Client: My target is an IS110 family transposase from Mycobacteriales: MVIIGIDPRKSSLTAVVVDRSGITVASRRFVVNAGTAAALTAWSQRWPERRYAVEGAKGLGRGIAQILVARGDDVVDVPSTLAMKVRVLSTGGGRKTDPDDARAVALAALYHRDLHHVHGEDQSTIGAAAVRAPRRPHPGADTGAQPVAPAAA

The starting minibinder is: QEEIERYRRKMKQRAKLVMAMFEEDDEEKNGGKGKLRLSEEDLEELRMLLEIAFMLLRQRMAQEAREQA

Predicted starting complex, target first:
């Protein structure tokens, strides 16, 4: 099993793959566009047993994290403050490169035992919309209202 | 023996760096009394950071040994 650390930026996405010992085995930068998630998942097939670690999966990384979860992948959220602390340890506060940032995300996920796993937001949105228990049959048992799904980023 | 002592010194430096990350937060909360008050979440983070710091140190020392050949 490998950890694929993802550092999403506005125009690019960097992925670094680490093994169980924390050794980097691959690195790749992706241009952010409509095909990014497909390119990332195709590249990731080289490691059939994998976990994605996404920096800021509730912020800038939300789009890619939700796409990966929707595809059935195992995804953990790495808070940016935690990733920053790991970056300081790994670079000594000196040079920063895009692969260094993604590696820090992967290392955090390799060693941290309590990171939050990312779940599909459609289920949560549906649950929140149903705040009142139905007391009578719906007209035709189908109101025609569909839950609003968040847009995939 | 000099390699073991050098390793220990470098480990102490890394541990101090990790502890300083928590002391800055603790100073804000406790007025700079210098005692850490760590939640269970903080303890897991501390454990993780120390393991990462020591793994990175081992990798760096192994690389340095190869370069000295």
């Amino acid at each position: 099993m490998v950890i694929i650390g993802i550092d999403p930026r506005k125009s690019s996405l960097t992925a670094v793959v680490v093994d169980r010992s924390g050794i980097t085995v691959a690195s790749r930068r992706f241009v952010v566009n409509a095909g990014t998630a497909a390119a990332l998942t195709a590249w990731s097939q080289r490691w059939p047993e994998r976990r994605y670690a996404v920096e800021g999966a509730k912020g800038l990384g939300r789009g890619i994290a939700q796409i990966l979860v929707a595809r059935g992948d195992d995804v953990v959220d790495v808070p940016s403050t935690l990733a920053m602390k790991v970056r300081v340890l790994s670079t000594g506060g000196g040079r920063k490169t895009d692969p260094d940032d993604a590696r820090a995300v992967a290392l955090a996920a390799l060693y941290h035992r309590d990171l939050h796993h990312v779940h599909g937001e459609d289920q949560s949105t549906i649950g929140a919309a149903a705040v009142r228990a139905p007391r009578r049959p719906h007209p035709g048992a189908d109101t025609g209202a569909q839950p609003v799904a968040p847009a995939a980023a | 023996q000099e390699e073991i002592e050098r390793y220990r010194r470098k480990m102490k430096q890394r541990a101090k760096l990790v502890m300083a990350m928590f002391e800055e937060d603790d100073e804000e909360k406790n007025g700079g009394k210098g005692k850490l008050r760590l939640s269970e979440e903080d303890l897991e983070e501390l454990r993780m950071l120390l393991e990462i710091a020591f793994m990175l140190l081992r990798q760096r020392m192994a690389q340095e040994a190869r370069e000295q050949a």

Consultant: Every structure and binding effect we discuss is computed, not measured.

Client: Is binding preserved in the L17K+D25Y+E45I+M55Y variant? On the target, L17 touches V88 and L89, D25 grazes K85, E45 contacts L82 and salt-bridges K85, and M55 meets L107 and Y111.

Consultant: No, predicted binding is reduced. Y55 adds backbone hydrogen bonds to the target's G22 and I23, and Y25 leans on K85, but K17 loses V88 and I45 cannot form the bridge. Those losses may outweigh the gains.

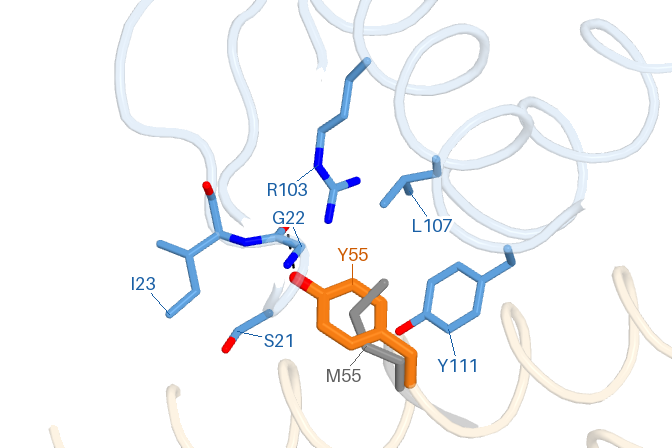
M55Y near target G22, I23, L107 and Y111, with the old side chain gray, the new one orange and target residues blue. Only one of the repeated predictions is pictured each time, with dashes for its possible hydrogen bonds; a bond that most other predictions lack is treated as absent in the text.

Client: Does M48V help or hurt? M48, in the binder's second helix, nestles among the target's L82, A108, Y111 and H112.

Consultant: Neither, as modelled. The shorter valine keeps only Y111 and H112, which suggests that reaching the other two is optional.

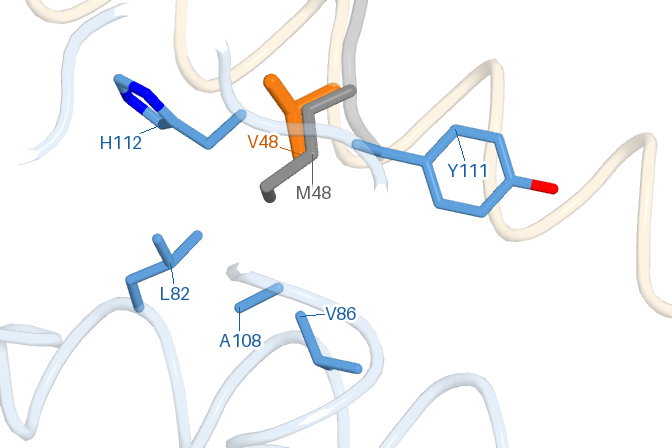
M48V with target L82, A108, Y111 and H112.

Client: What's your best estimate for R14E+R47Q+E51L+L56F? R14 brushes the target's L89, R47 contacts R113 and hydrogen-bonds to Y111's backbone, E51 rests on Y111, and L56 on S90.

Consultant: It weakens binding greatly, by this estimate. No reliable bound arrangement emerges, so I can't single out a swap. A bulky phenylalanine beside S90 is one possibility.

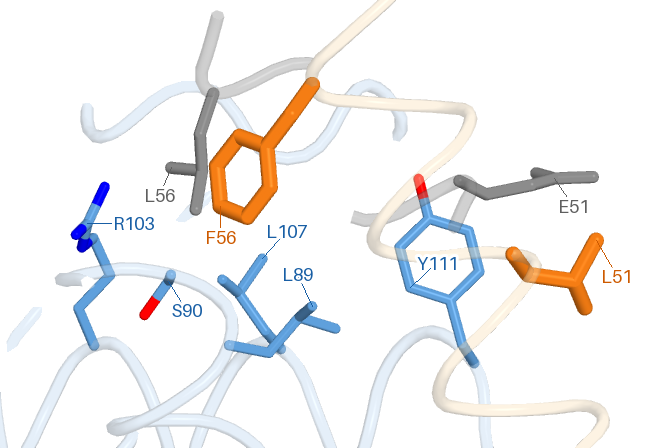
L56F and E51L near target S90, L107 and Y111.

Client: What's the effect of E51D, shortening that acid beside the target's Y111?

Consultant: Neutral, in the prediction. Aspartate still reaches the ring and keeps the charge, so the extra carbon seems to matter little.

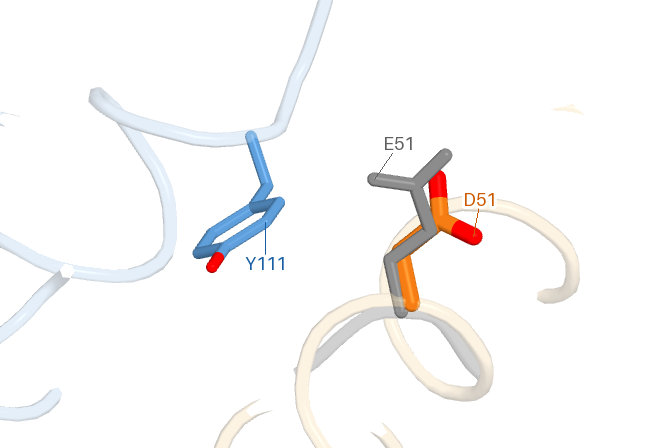
E51D beside target Y111.

Client: Does A53G weaken or strengthen the association? A53 sits against the target's L89.

Consultant: It's predicted to do neither. Glycine hardly reaches L89, but the binder's I52 now touches it, perhaps compensating for the missing methyl group.

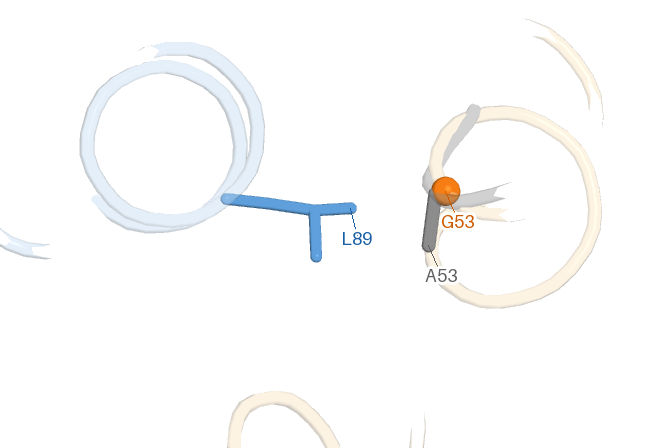
A53G beside target L89.

Client: Can I order V18A+E44D+M55Q+L56I without worrying about losing binding? V18 touches the target's L89, and E44 contacts H112 and hydrogen-bonds to R113's backbone. M55 covers L107 and Y111, and L56 meets S90.

Consultant: No, predicted binding drops sharply, and the binder's placement becomes uncertain. Trimming hydrophobic cover on both helices while shortening E44 could be too much at once.

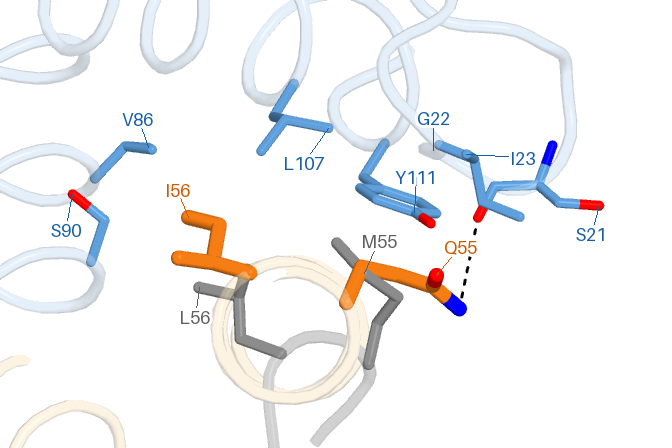
L56I and M55Q near target S90, L107 and Y111.

Client: Is binding preserved with M48L, at the methionine touching the target's L82, A108, Y111 and H112?

Consultant: No, it's predicted to fall. Leucine loses A108, but so does the tolerated valine. Here the binder's E44 also loses its H112 contact and its bond to R113's backbone, so leucine's shape may disturb that neighbor.

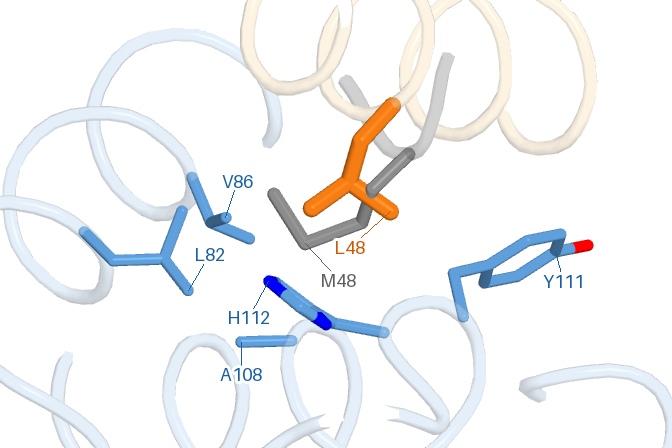
M48L with target L82, A108, Y111 and H112.

Client: Does R14I+E45D+L49H+I52M help or hurt? On the target, R14 skims L89, E45 meets L82 and K85, L49 lies across K85, V86 and L89, and I52 touches V86, L107 and Y111.

Consultant: It hurts badly in the model, leaving no dependable complex. I suspect the polar histidine among hydrophobic side chains, though nothing isolates it.

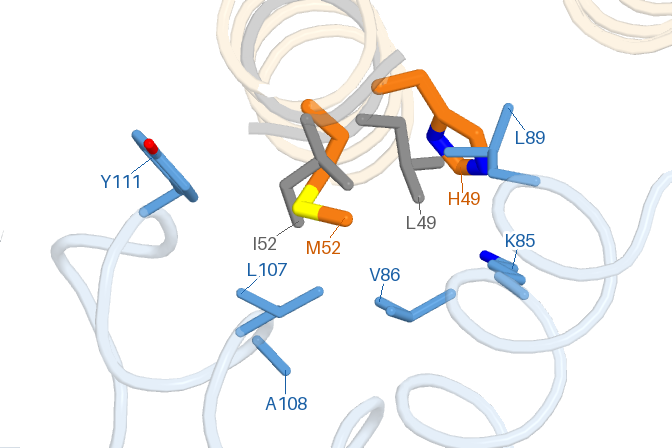
I52M and L49H near target K85, V86, L89 and Y111.

Client: Could you estimate M48R+L49E+E51D+I52K? Together, the old residues cover the target's helical surface from L82 to L89 and from L107 to Y111.

Consultant: Binding is much weaker, by this estimate, with no convincing placement. E51D is tolerated alone, which points toward the three new charges. Burying them would mean shedding water at considerable cost.

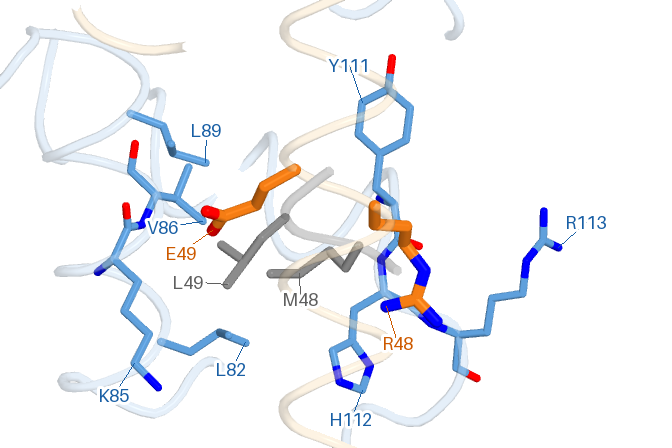
M48R and L49E laid onto the parent's pose, near target L82, V86, L89 and Y111.

Client: What's the effect of E45Q? That glutamate touches the target's L82 and salt-bridges K85.

Consultant: Positive, and the predicted gain is large. Glutamine keeps L82 and hydrogen-bonds to K85. On the binder's first helix, M11 and R14 now settle against L89, and R14 bonds to S90's backbone, although L17 slips off L89. A neutral amide may be cheaper to bury while still partnering the lysine. This variant becomes the parent.

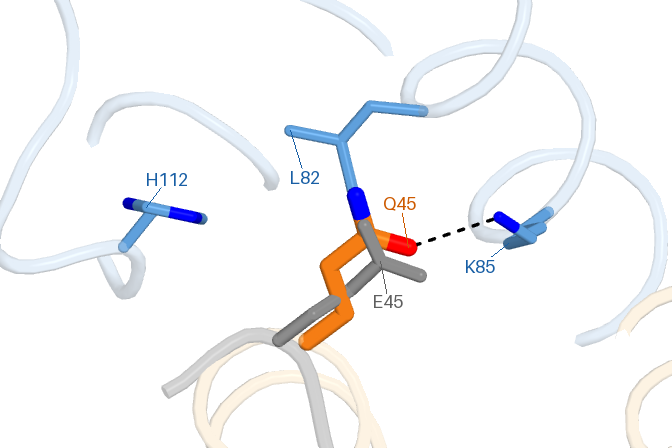
E45Q with target L82, K85 and H112.

Client: Does R14N weaken or strengthen the association? R14 now hydrogen-bonds to the backbone of the target's L89 and S90, and touches L89, T91 and G92.

Consultant: It weakens it markedly, as computed. Asparagine touches only L89 and makes neither bond, while the binder's M11 and V18 also lose contacts. Arginine's reach probably anchors the first helix in this parent.

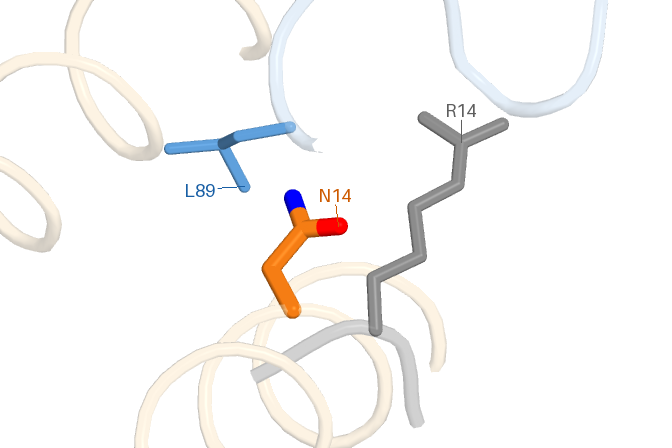
R14N beside target L89, with the old binder laid onto the new pose.

Client: Can I safely order R14N+L17K+D25E+I52V? Besides R14's hold on the target's L89 through G92, L17 touches V88, D25 has no lasting contact, and I52 meets V86, L89, L107 and Y111.

Consultant: Yes, predicted binding improves, making this the new parent. N14 bonds to the target's L89 backbone, K17 keeps V88 and bonds to G92's backbone, and E25 salt-bridges K85. V52 retains L89 and Y111. The new polar links may replace arginine's anchoring, but no single swap earns the credit. What R14N does evidently depends on its company.

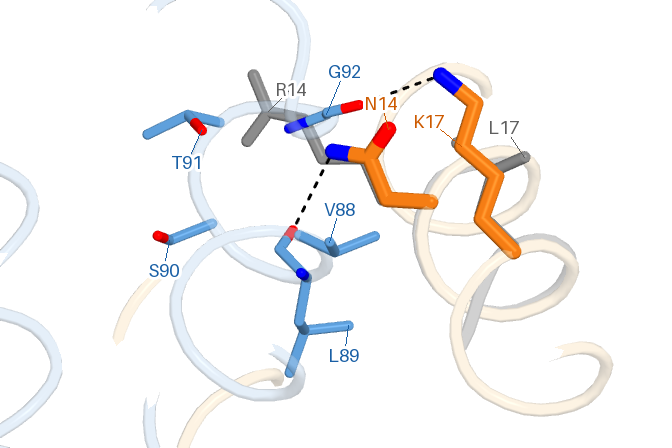
R14N and L17K near target V88, L89, S90 and G92.

Client: Is binding preserved in F22D+E41L+E44Q+L56A? F22 leans on the target's K85, E41 hydrogen-bonds to H112, E44 contacts H112 and now salt-bridges R113, and L56 touches S90.

Consultant: No, it's heavily reduced in the prediction, and the binding position is unresolved. Leucine can't make that hydrogen bond, glutamine can't form a salt bridge, and two large hydrophobic groups disappear. Any of these could contribute.

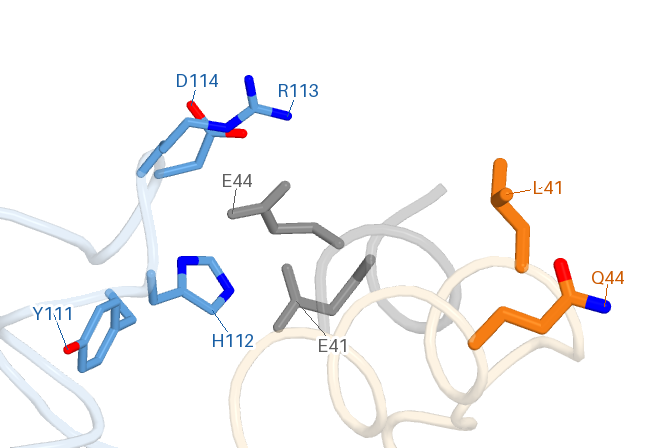
E44Q and E41L laid onto the parent's pose, near target H112, R113 and D114.

Client: Does A15L+M21L+E41K+Q59M help or hurt? On the target, A15 grazes L89, M21 covers M84, K85 and V88, E41 bonds to H112, and Q59 bonds to the S21 and G22 backbone.

Consultant: It's predicted to hurt. L15 rests on L89, L21 keeps methionine's partners, and M59 touches I23, but the hydrogen bonds from 41 and 59 vanish. The added hydrophobic contact apparently doesn't repay them.

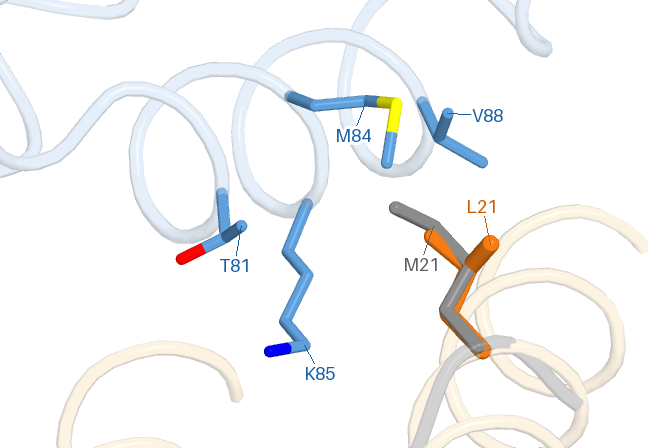
M21L with target M84, K85 and V88.

Client: What's your estimate for F22M+E25V+E44D+R47H? F22 and E25 engage the target's K85, E44 holds H112 and R113, and R47 contacts R113 and bonds to Y111's backbone.

Consultant: It weakens binding substantially, by this estimate. M22 has no steady partner, V25 scarcely reaches K85, and H47 only brushes Y111. D44 keeps H112 but loses R113, while staying near the like-charged D114. The binder's N14 and M11 also leave L89. Losing both salt bridges and several backbone bonds is the likely cost.

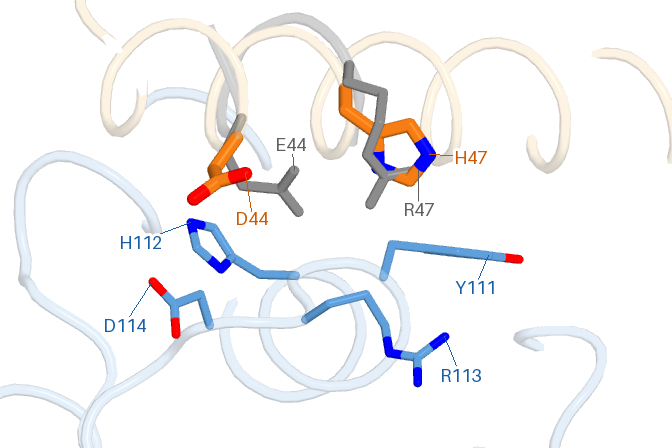
E44D and R47H near target Y111, H112, R113 and D114.

Client: What about N14Y+K17Q+V18D+M48Q? N14 and K17 bond to the target's backbone at L89 and G92, V18 lies on K85, V88 and L89, and M48 on A108, Y111 and H112.

Consultant: Negative, strongly so in the model, with no trustworthy complex to inspect. Aspartate facing V88 and L89 is a plausible liability, though the other swaps may share the blame.

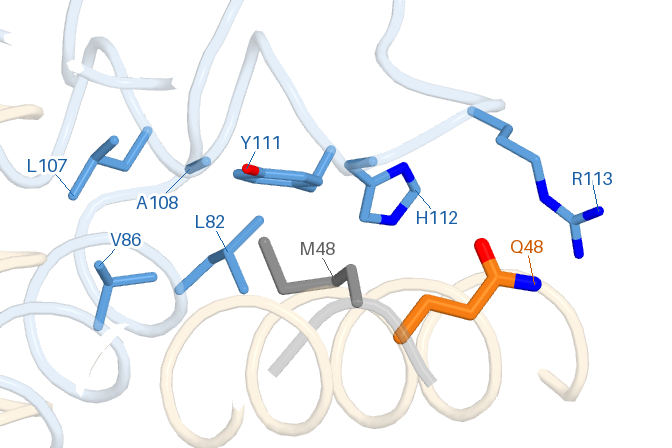
M48Q laid onto the parent's pose, near target A108, Y111 and H112.

Client: Does K17G+V52K+A53G+M55L weaken or strengthen the association? On the target, K17 engages V88 and G92, V52 touches L89 and Y111, A53 skims L89, and M55 meets G22, L107 and Y111.

Consultant: It's expected to weaken it severely, and the binder finds no clear seat. Lysine again puts a charge at hydrophobic position 52, and glycines can loosen helices, although A53G alone is tolerated in the starting design.

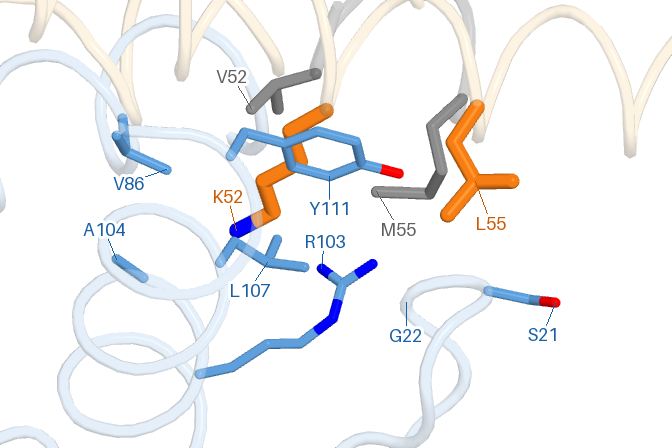
V52K and M55L laid onto the parent's pose, near target G22, L107 and Y111.

Client: Can I order E51Q without losing binding? E51 still rests on the target's Y111.

Consultant: Yes, predicted binding holds steady. Glutamine keeps that contact, so the charge seems dispensable. The parent stays unchanged.

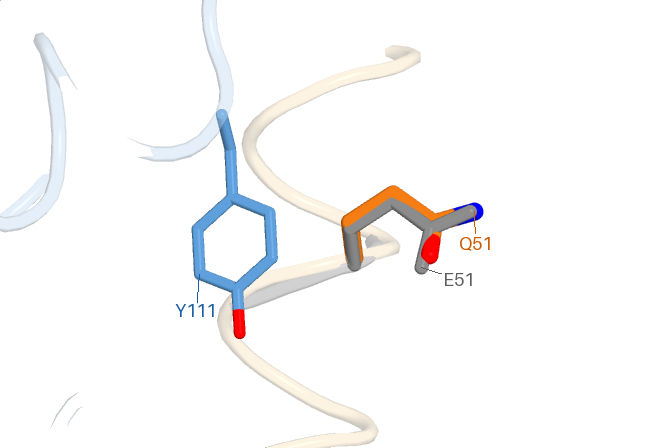
E51Q beside target Y111.

Client: Which design is best overall, and what does this target want?

Consultant: The best carries R14N+L17K+D25E+E45Q+I52V, and its predicted binding is far better than the starting design's: QEEIERYRRKMKQNAKKVMAMFEEEDEEKNGGKGKLRLSEEDLEQLRMLLEVAFMLLRQRMAQEAREQA

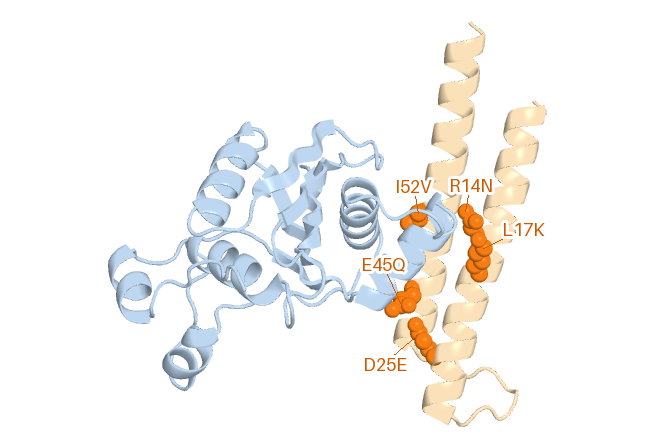
The final complex, with the target pale blue, the binder pale orange and side chains changed from the start as orange spheres.

Consultant: The predictions favor a hydrophobic center. Binder V18, M21, L49, V52 and M55 cover the target's K85, V86, V88, L89, L107 and Y111. At 48, methionine or valine fares better than leucine.

Around that center, they favor polar side chains with enough reach. The clearest gain is neutral Q45 against the target's K85, which E25 also pairs with. Binder E41, E44 and R47 hold the target's Y111 to R113, and Q59 meets the S21 and G22 backbone. Near the target's L89 to G92, use arginine at 14, or asparagine together with K17, E25 and V52. Binder position 51 accepts glutamate, aspartate or glutamine.

Avoid charges at binder positions 18, 48, 49 and 52, and avoid stripping the surrounding hydrogen bonds and salt bridges. Those warnings come from combined swaps, so they are less certain for any one position.